User: What surface of the Streptococcus DHH family phosphoesterase does this minibinder cover?
Target: DVALAESYAIVSAQGKIDIVKAWAIFVEQADGSYRVRMRSKEKVINGIAKRHDGGGHPLASGANSASLEENQTIYQELIAVCQGNENF
Starting binder: MKKKKELKELIEFLFELEKDLMKFLDKQYKKNDSGKPVKVQFFLVLETPDDEKYIYLQGTARANKKKDLVKLLKEMLKEMMKEVIKLMKQ

Predicted structure:
Amino acid sequence: DVALAESYAIVSAQGKIDIVKAWAIFVEQADGSYRVRMRSKEKVINGIAKRHDGGGHPLASGANSASLEENQTIYQELIAVCQGNENF
Amino acid sequence: MKKKKELKELIEFLFELEKDLMKFLDKQYKKNDSGKPVKVQFFLVLETPDDEKYIYLQGTARANKKKDLVKLLKEMLKEMMKEVIKLMKQ
């Protein structure tokens, strides 16, 4: 009765890895929504958290997500911030 | 040379991820009165040093008991660490 689903997405693997820039954790609640925790090494991410019913420290923030679709939005925003393409 | 220092820093950052995840899971399982599985999705963004390209990794796990979920997540993080180390050695 334990289910394991594992997936990896590698956007580019041409070169070496330097550092982990950021991470996000999504934990499902009983009502199908998600509690979100985010950390960043240097890019400011609490603007993302504010956009998603949250807030906190510039490098360590929490949020709430209503759905898997919103989870996808959050991590795409995280990627964009880490790439320097957006500022939230 | 600097790859050894960078690998150490990466391992330390991922260790902090594990610690935060465990604390977060403790809180969620205390709230979970239903007995239904708790599902976790996680996502990492990695940067390559020389050409500013990005790699991201994600995983998903769920389990009825916290002990089982912790075991699954630790195994997933260990496998992800192996993959990250492999990519850093390219």

Reply: It covers a sheet edge and its surroundings. The binder's first strand pairs with the target strand running through A22, A24 and F26, its first helix lies across target W23, I25 and V27, and its strands reach the target helix bearing Y75 and I79. All structures and binding effects here are computed, not measured.

User: Comparing each step with the best design so far, what does L17Y/L46K do to the binder?

Reply: The pair is predicted to be harmless, with no clear gain, so it is not kept. Helix residue 17 trades target W23 and I25 for target R39, while strand residue 46 leaves the target's hydrophobic I17 and V20 for K21.

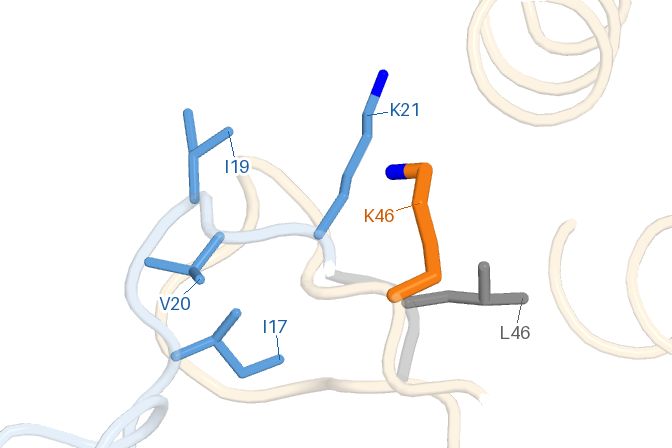
Binder L46K near target I17, V20 and K21, with the old side chain gray, the new one orange and target residues blue. In every panel, a dashed line is a polar contact in that particular model; the text counts only contacts that most of the models share.

User: What about K39R/Q41M, in the first strand?

Reply: The predicted effect is strongly positive, and both replacements carry forward. Both positions keep their backbone pairing. Arginine adds a hydrogen bond with target E28 and leans on Y34, while methionine reaches beyond target F26 to L68 and N71. A flexible, nonpolar chain plausibly suits that largely hydrophobic patch better than glutamine, though this step cannot divide the credit.

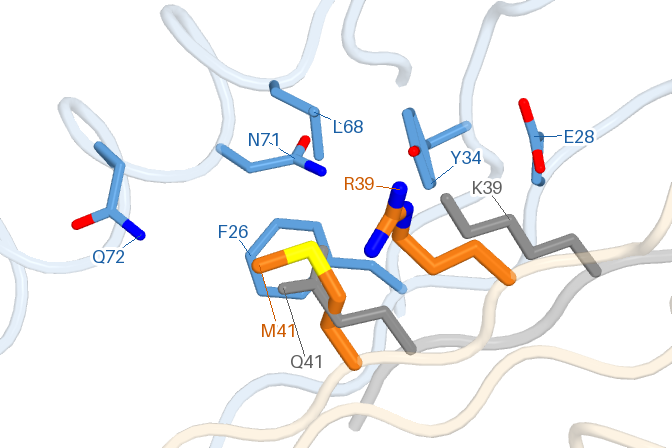
Binder K39R/Q41M with target F26, E28, Y34, L68 and N71.

User: And L10I/N64Q?

Reply: Predicted affinity is essentially unchanged, so neither stays. Isoleucine in the first helix meets target I17, I19 and V20, where leucine now lacks a lasting contact, but to no evident benefit. Loop residue 64 only grazes the start of the target chain either way.

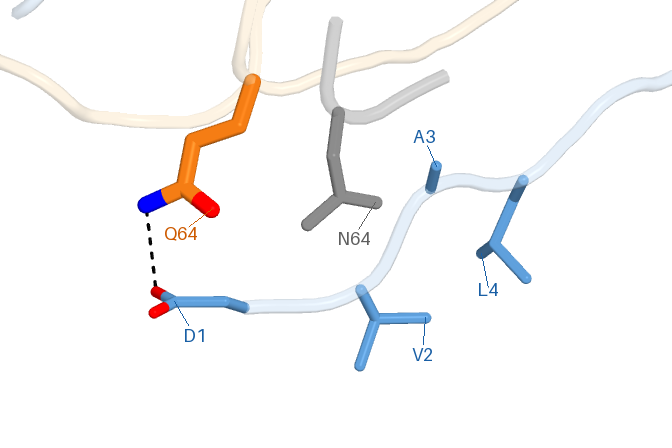
Binder N64Q beside target D1 and V2.

User: How does D20W/V45W fare?

Reply: It is expected to reduce affinity and is dropped. In the helix, D20 forms salt bridges with target R37 and R39 and a hydrogen bond with W23. Tryptophan keeps the packing but loses those bonds, a likely cost beside two positive charges. Strand residue 45 adds target K21 and Q83 to its C82 contact.

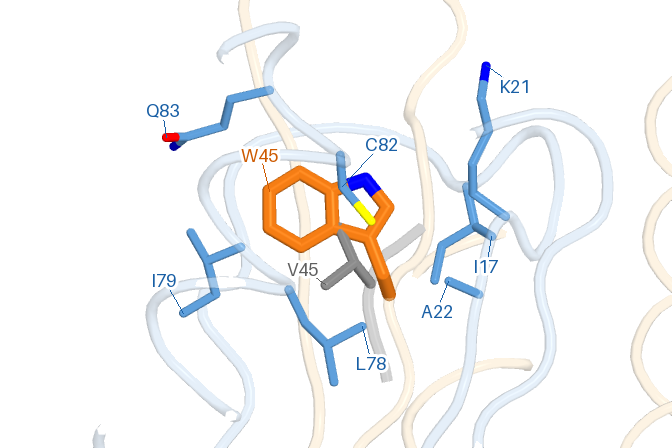
Binder V45W among target K21, C82 and Q83.

User: What happens with Y56K/R62V, in the second strand?

Reply: This is predicted to be very harmful. Y56 rests on target I79 and hydrogen-bonds to Q83, whereas lysine lies against Y75. Valine gives up R62's salt bridge with target E6 and gains a backbone bond to L4. Either loss could matter.

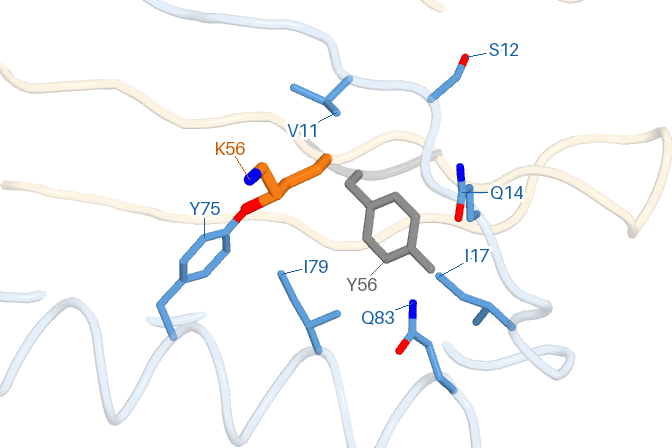
Binder Y56K near target Y75, I79 and Q83.

User: And L17E/T60V?

Reply: The predicted effect is neutral, and the pair is not adopted. Glutamate loses leucine's packing on target W23 and I25, while strand residue 60 still only skims target E6 and S7. Binder E16 also loses target W23 and K41, and D20 its bond to W23, so these contacts seem dispensable here.

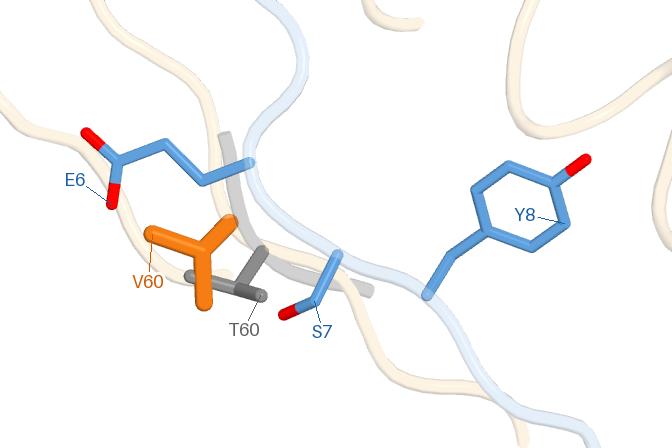
Binder T60V beside target E6 and S7.

User: What does Y29L/E47D do?

Reply: It is predicted to be harmless but no improvement, so it is left behind. Loop residue 29 has no persistent target contact in either form. At the end of the first strand, aspartate keeps the negative charge and exchanges packing on target I19 for a backbone bond with V20.

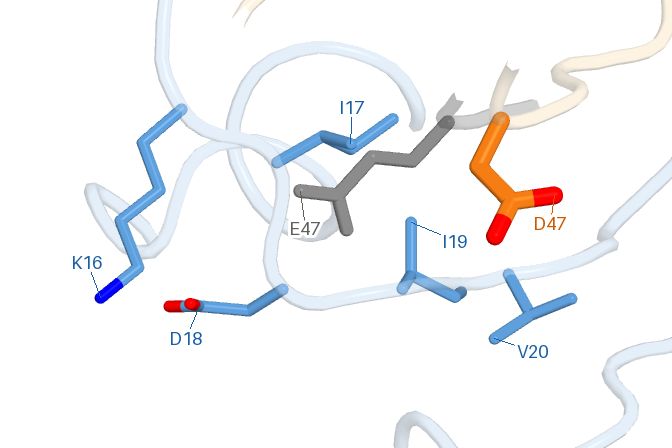
Binder E47D near target I19 and V20.

User: And E47Q/R62D?

Reply: Expected affinity falls sharply. Glutamine bonds to the backbone of target I19 instead of packing against it. Aspartate removes the salt bridge with target E6 and puts a like charge in its vicinity. Both steps replacing R62 fare badly, suggesting that its positive charge matters, although neither isolates it.

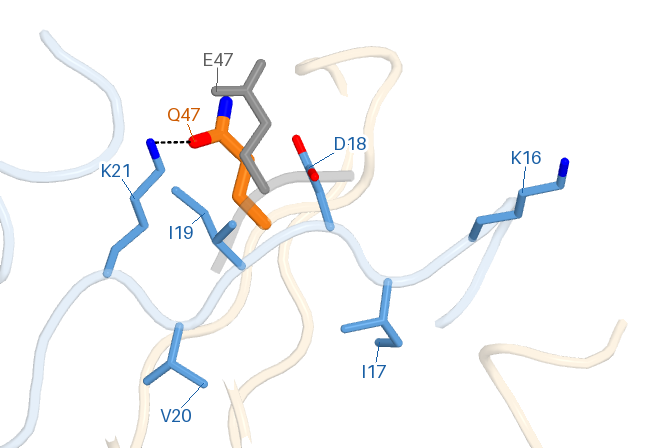
Binder E47Q near target I19.

User: How about F13Y/M41L?

Reply: The predicted effect is negative. In the helix, tyrosine keeps phenylalanine's contacts with target K21 and K41 and adds a hydrogen bond to the K21 backbone. Leucine holds target F26 and picks up Y34 but loses L68 and N71, perhaps because it lacks methionine's reach.

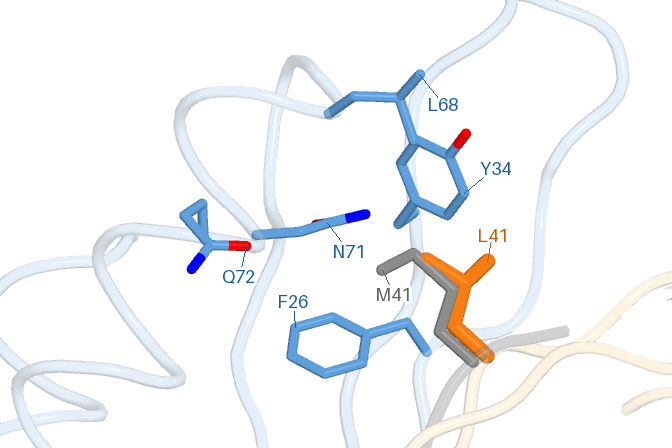
Binder M41L with target F26, Y34, L68 and N71.

User: What of M41V/M76Y?

Reply: This is expected to reduce affinity greatly. Valine retains only target F26, again losing L68 and N71, which fits a need for length at 41. Tyrosine in the second helix settles on target Y8, which methionine merely brushes, but it could also contribute to the decline.

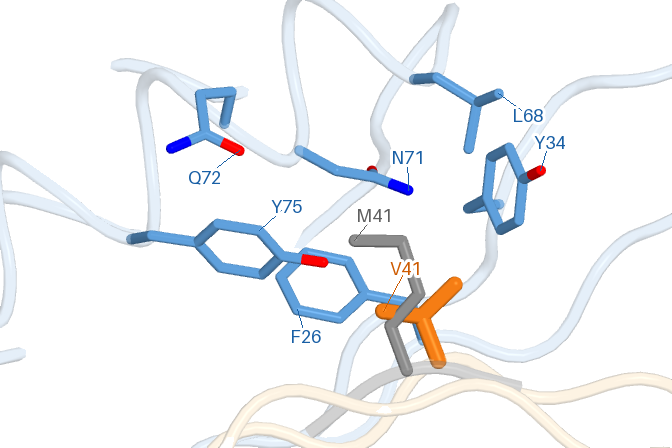
Binder M41V with target F26, L68 and N71.

User: And V38H/L57V?

Reply: The pair is predicted to be harmful. Histidine in the first strand loses a faint contact with target E28, and the shorter residue 57 in the second shifts from target V11 to I10. Binder Y56 also loses its bond to target Q83. These small changes offer no clear cause.

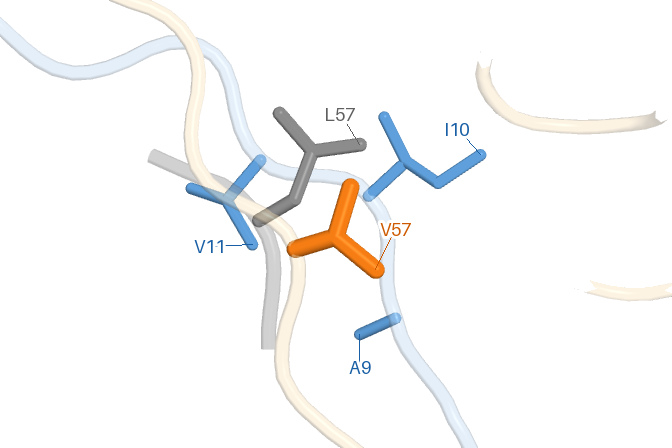
Binder L57V beside target I10 and V11.

User: What comes of E47G/E83R?

Reply: Predicted affinity drops. Glycine makes backbone bonds with target D18 and I19 but has no side chain to pack, and its flexibility may loosen the strand's end. Arginine, at a second-helix position previously without a stable target contact, forms a salt bridge with target E6, yet the pair still loses ground.

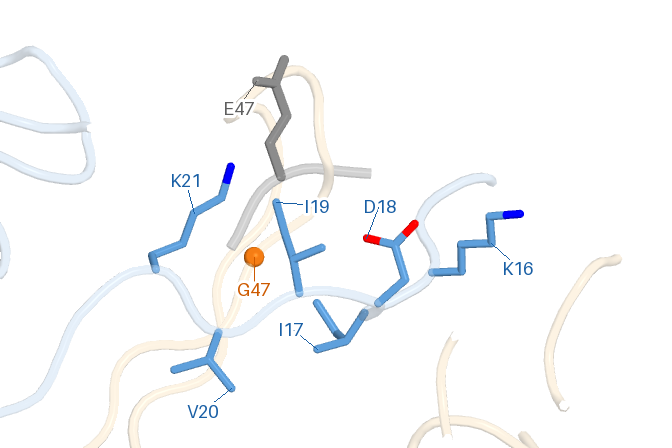
Binder E47G near target D18 and I19.

User: And Y54I/A63V, in the second strand?

Reply: The predicted effect is strongly negative. Y54 lies along the target loop from Q14 to I17 and hydrogen-bonds to the backbone of K16 and I17. Isoleucine, with no ring or hydroxyl, loses those bonds, instead touching target I17 and Q83 and pairing with A13. That may be the larger cost, since residue 63 loses only a glancing contact with target L4.

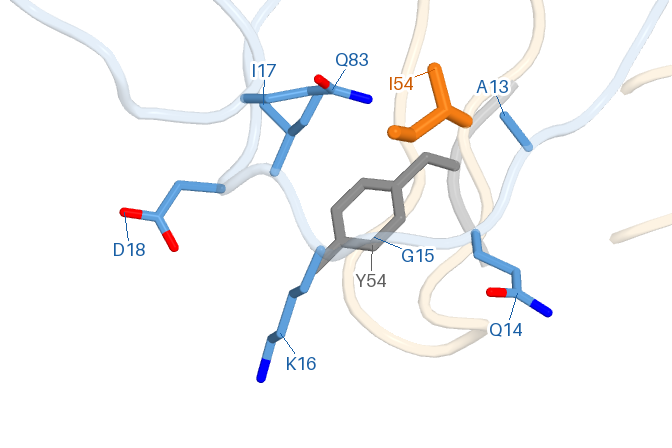
Binder Y54I with target A13 through D18 and Q83.

User: How does V45Y/Y56Q compare?

Reply: It is predicted to be harmless, without enough gain to keep. Tyrosine at 45 preserves the pairing with target A22 and the C82 contact, adding V20 and Q83. Glutamine at 56 still touches target I79 but loses the Q83 bond. Apparently 45 can accommodate a ring and 56 can do without one.

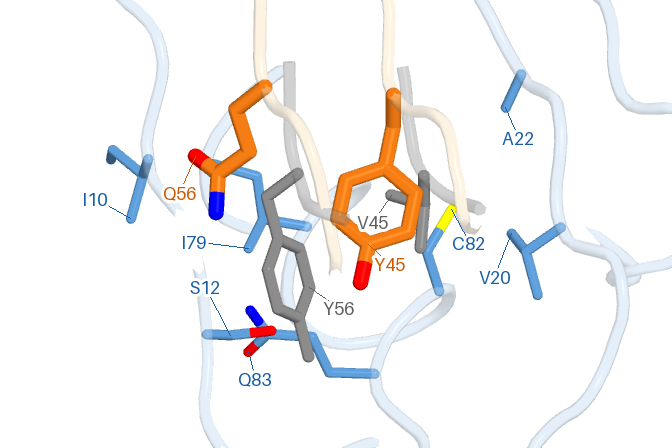
Binder V45Y/Y56Q with target V20, A22, I79, C82 and Q83.

User: What about R39F/P49K?

Reply: A large loss of affinity is expected. Phenylalanine keeps the backbone pairing and still lies against target E28 and Y34, but lacks arginine's charge and extra hydrogen bond. Binder M41 also slips off target L68 and N71. Loop residue 49 has no consistent target contact before or after, though removing proline could alter the loop.

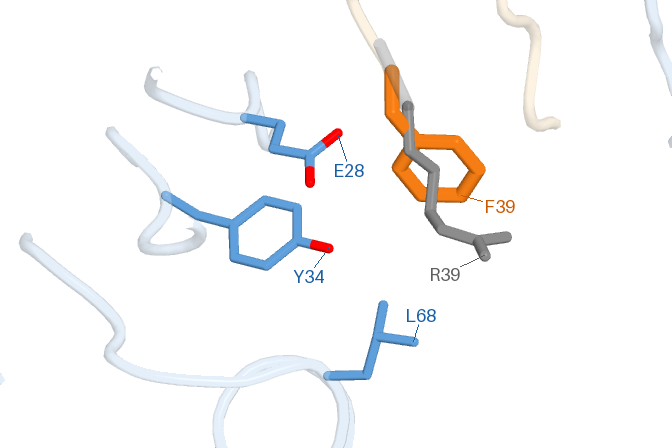
Binder R39F with target E28 and Y34.

User: And Q28L/N64P?

Reply: These replacements are predicted to be very harmful. Helix residue 28 touches target V27 and R35 in both forms, and residue 64 loses only a marginal contact with target V2. The contacts do not explain so large a drop, though proline might strain the loop.

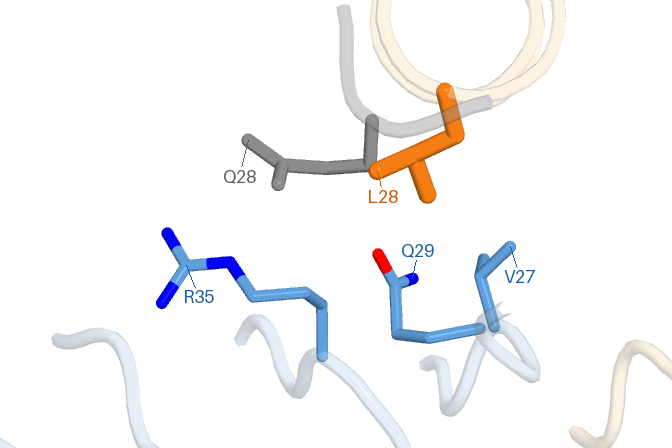
Binder Q28L near target V27 and R35.

User: What does R39Y/A61R do?

Reply: Its predicted effect is strongly negative. Like phenylalanine, tyrosine keeps the packing on target E28 and Y34 but loses the additional hydrogen bond, suggesting that a ring is a poor substitute for arginine beside this acidic residue. In the second strand, R61 finds no lasting partner where alanine brushes target E6.

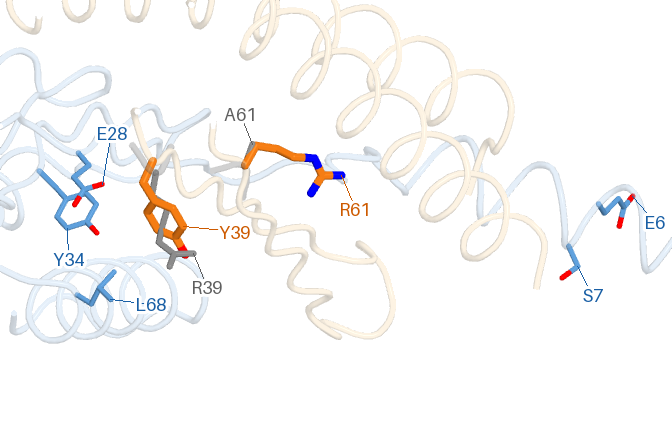
Binder R39Y/A61R with target E6, E28 and Y34.

User: And L44V/Y56P?

Reply: The pair is expected to enhance affinity and becomes the best design so far. Strand residue 44 goes from packing on target W23 to grazing A22, W23 and Y75. Proline leaves target I79 and Q83 for I10. Meanwhile, binder V45 gains target I79, and F43 gains N71 as M41 loses it. The smaller side chains may let the strands settle differently, but neither can be credited alone.

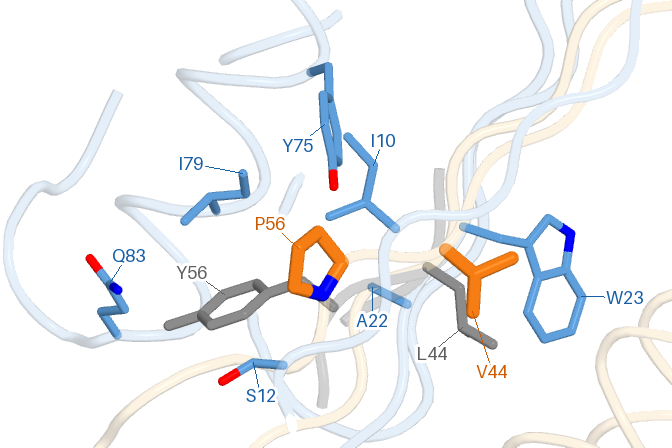
Binder L44V/Y56P with target I10, A22, W23, Y75, I79 and Q83.

User: Which design is best overall, and what does this target want?

Reply: The best carries K39R/Q41M/L44V/Y56P. It is predicted to bind far better than the start, with a confidently modelled interface.
Its sequence: MKKKKELKELIEFLFELEKDLMKFLDKQYKKNDSGKPVRVMFFVVLETPDDEKYIPLQGTARANKKKDLVKLLKEMLKEMMKEVIKLMKQ

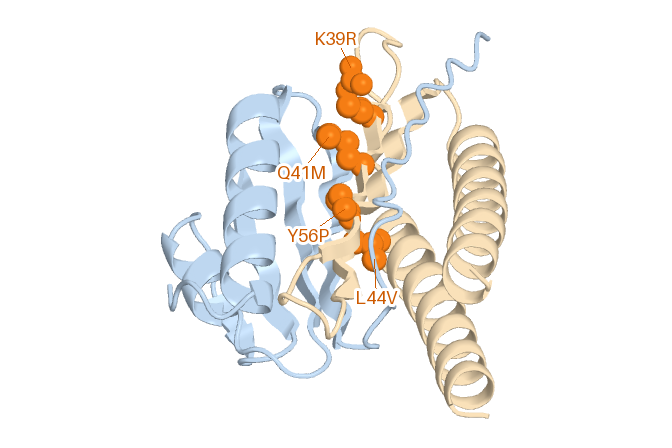
The whole final complex, target pale blue and binder pale orange, with side chains that differ from the start as orange spheres.

The predictions favor a binder strand whose positions 39, 41, 43 and 45 pair with target E28, F26, A24 and A22. Arginine suits 39, beside the acidic E28, and a long, flexible nonpolar chain suits 41, reaching target L68. Hydrophobic F43 and V45 cover the target helix from N71 to C82. On the binder's helix, F13 and F24 supply aromatic packing, and the acidic D20 meets target R37 and R39.

They also favor valine at 44 together with proline at 56, and keeping Y54 and R62, although in the final model Y54 lies on target I79 and Q83 and R62 pairs with the L4 backbone. Since every step changes two residues, these preferences are inferences. The predictions argue against rings at 39, shorter branched chains at 41, losing the charge at 20 or 62, and assuming that extra contacts alone make a better binder.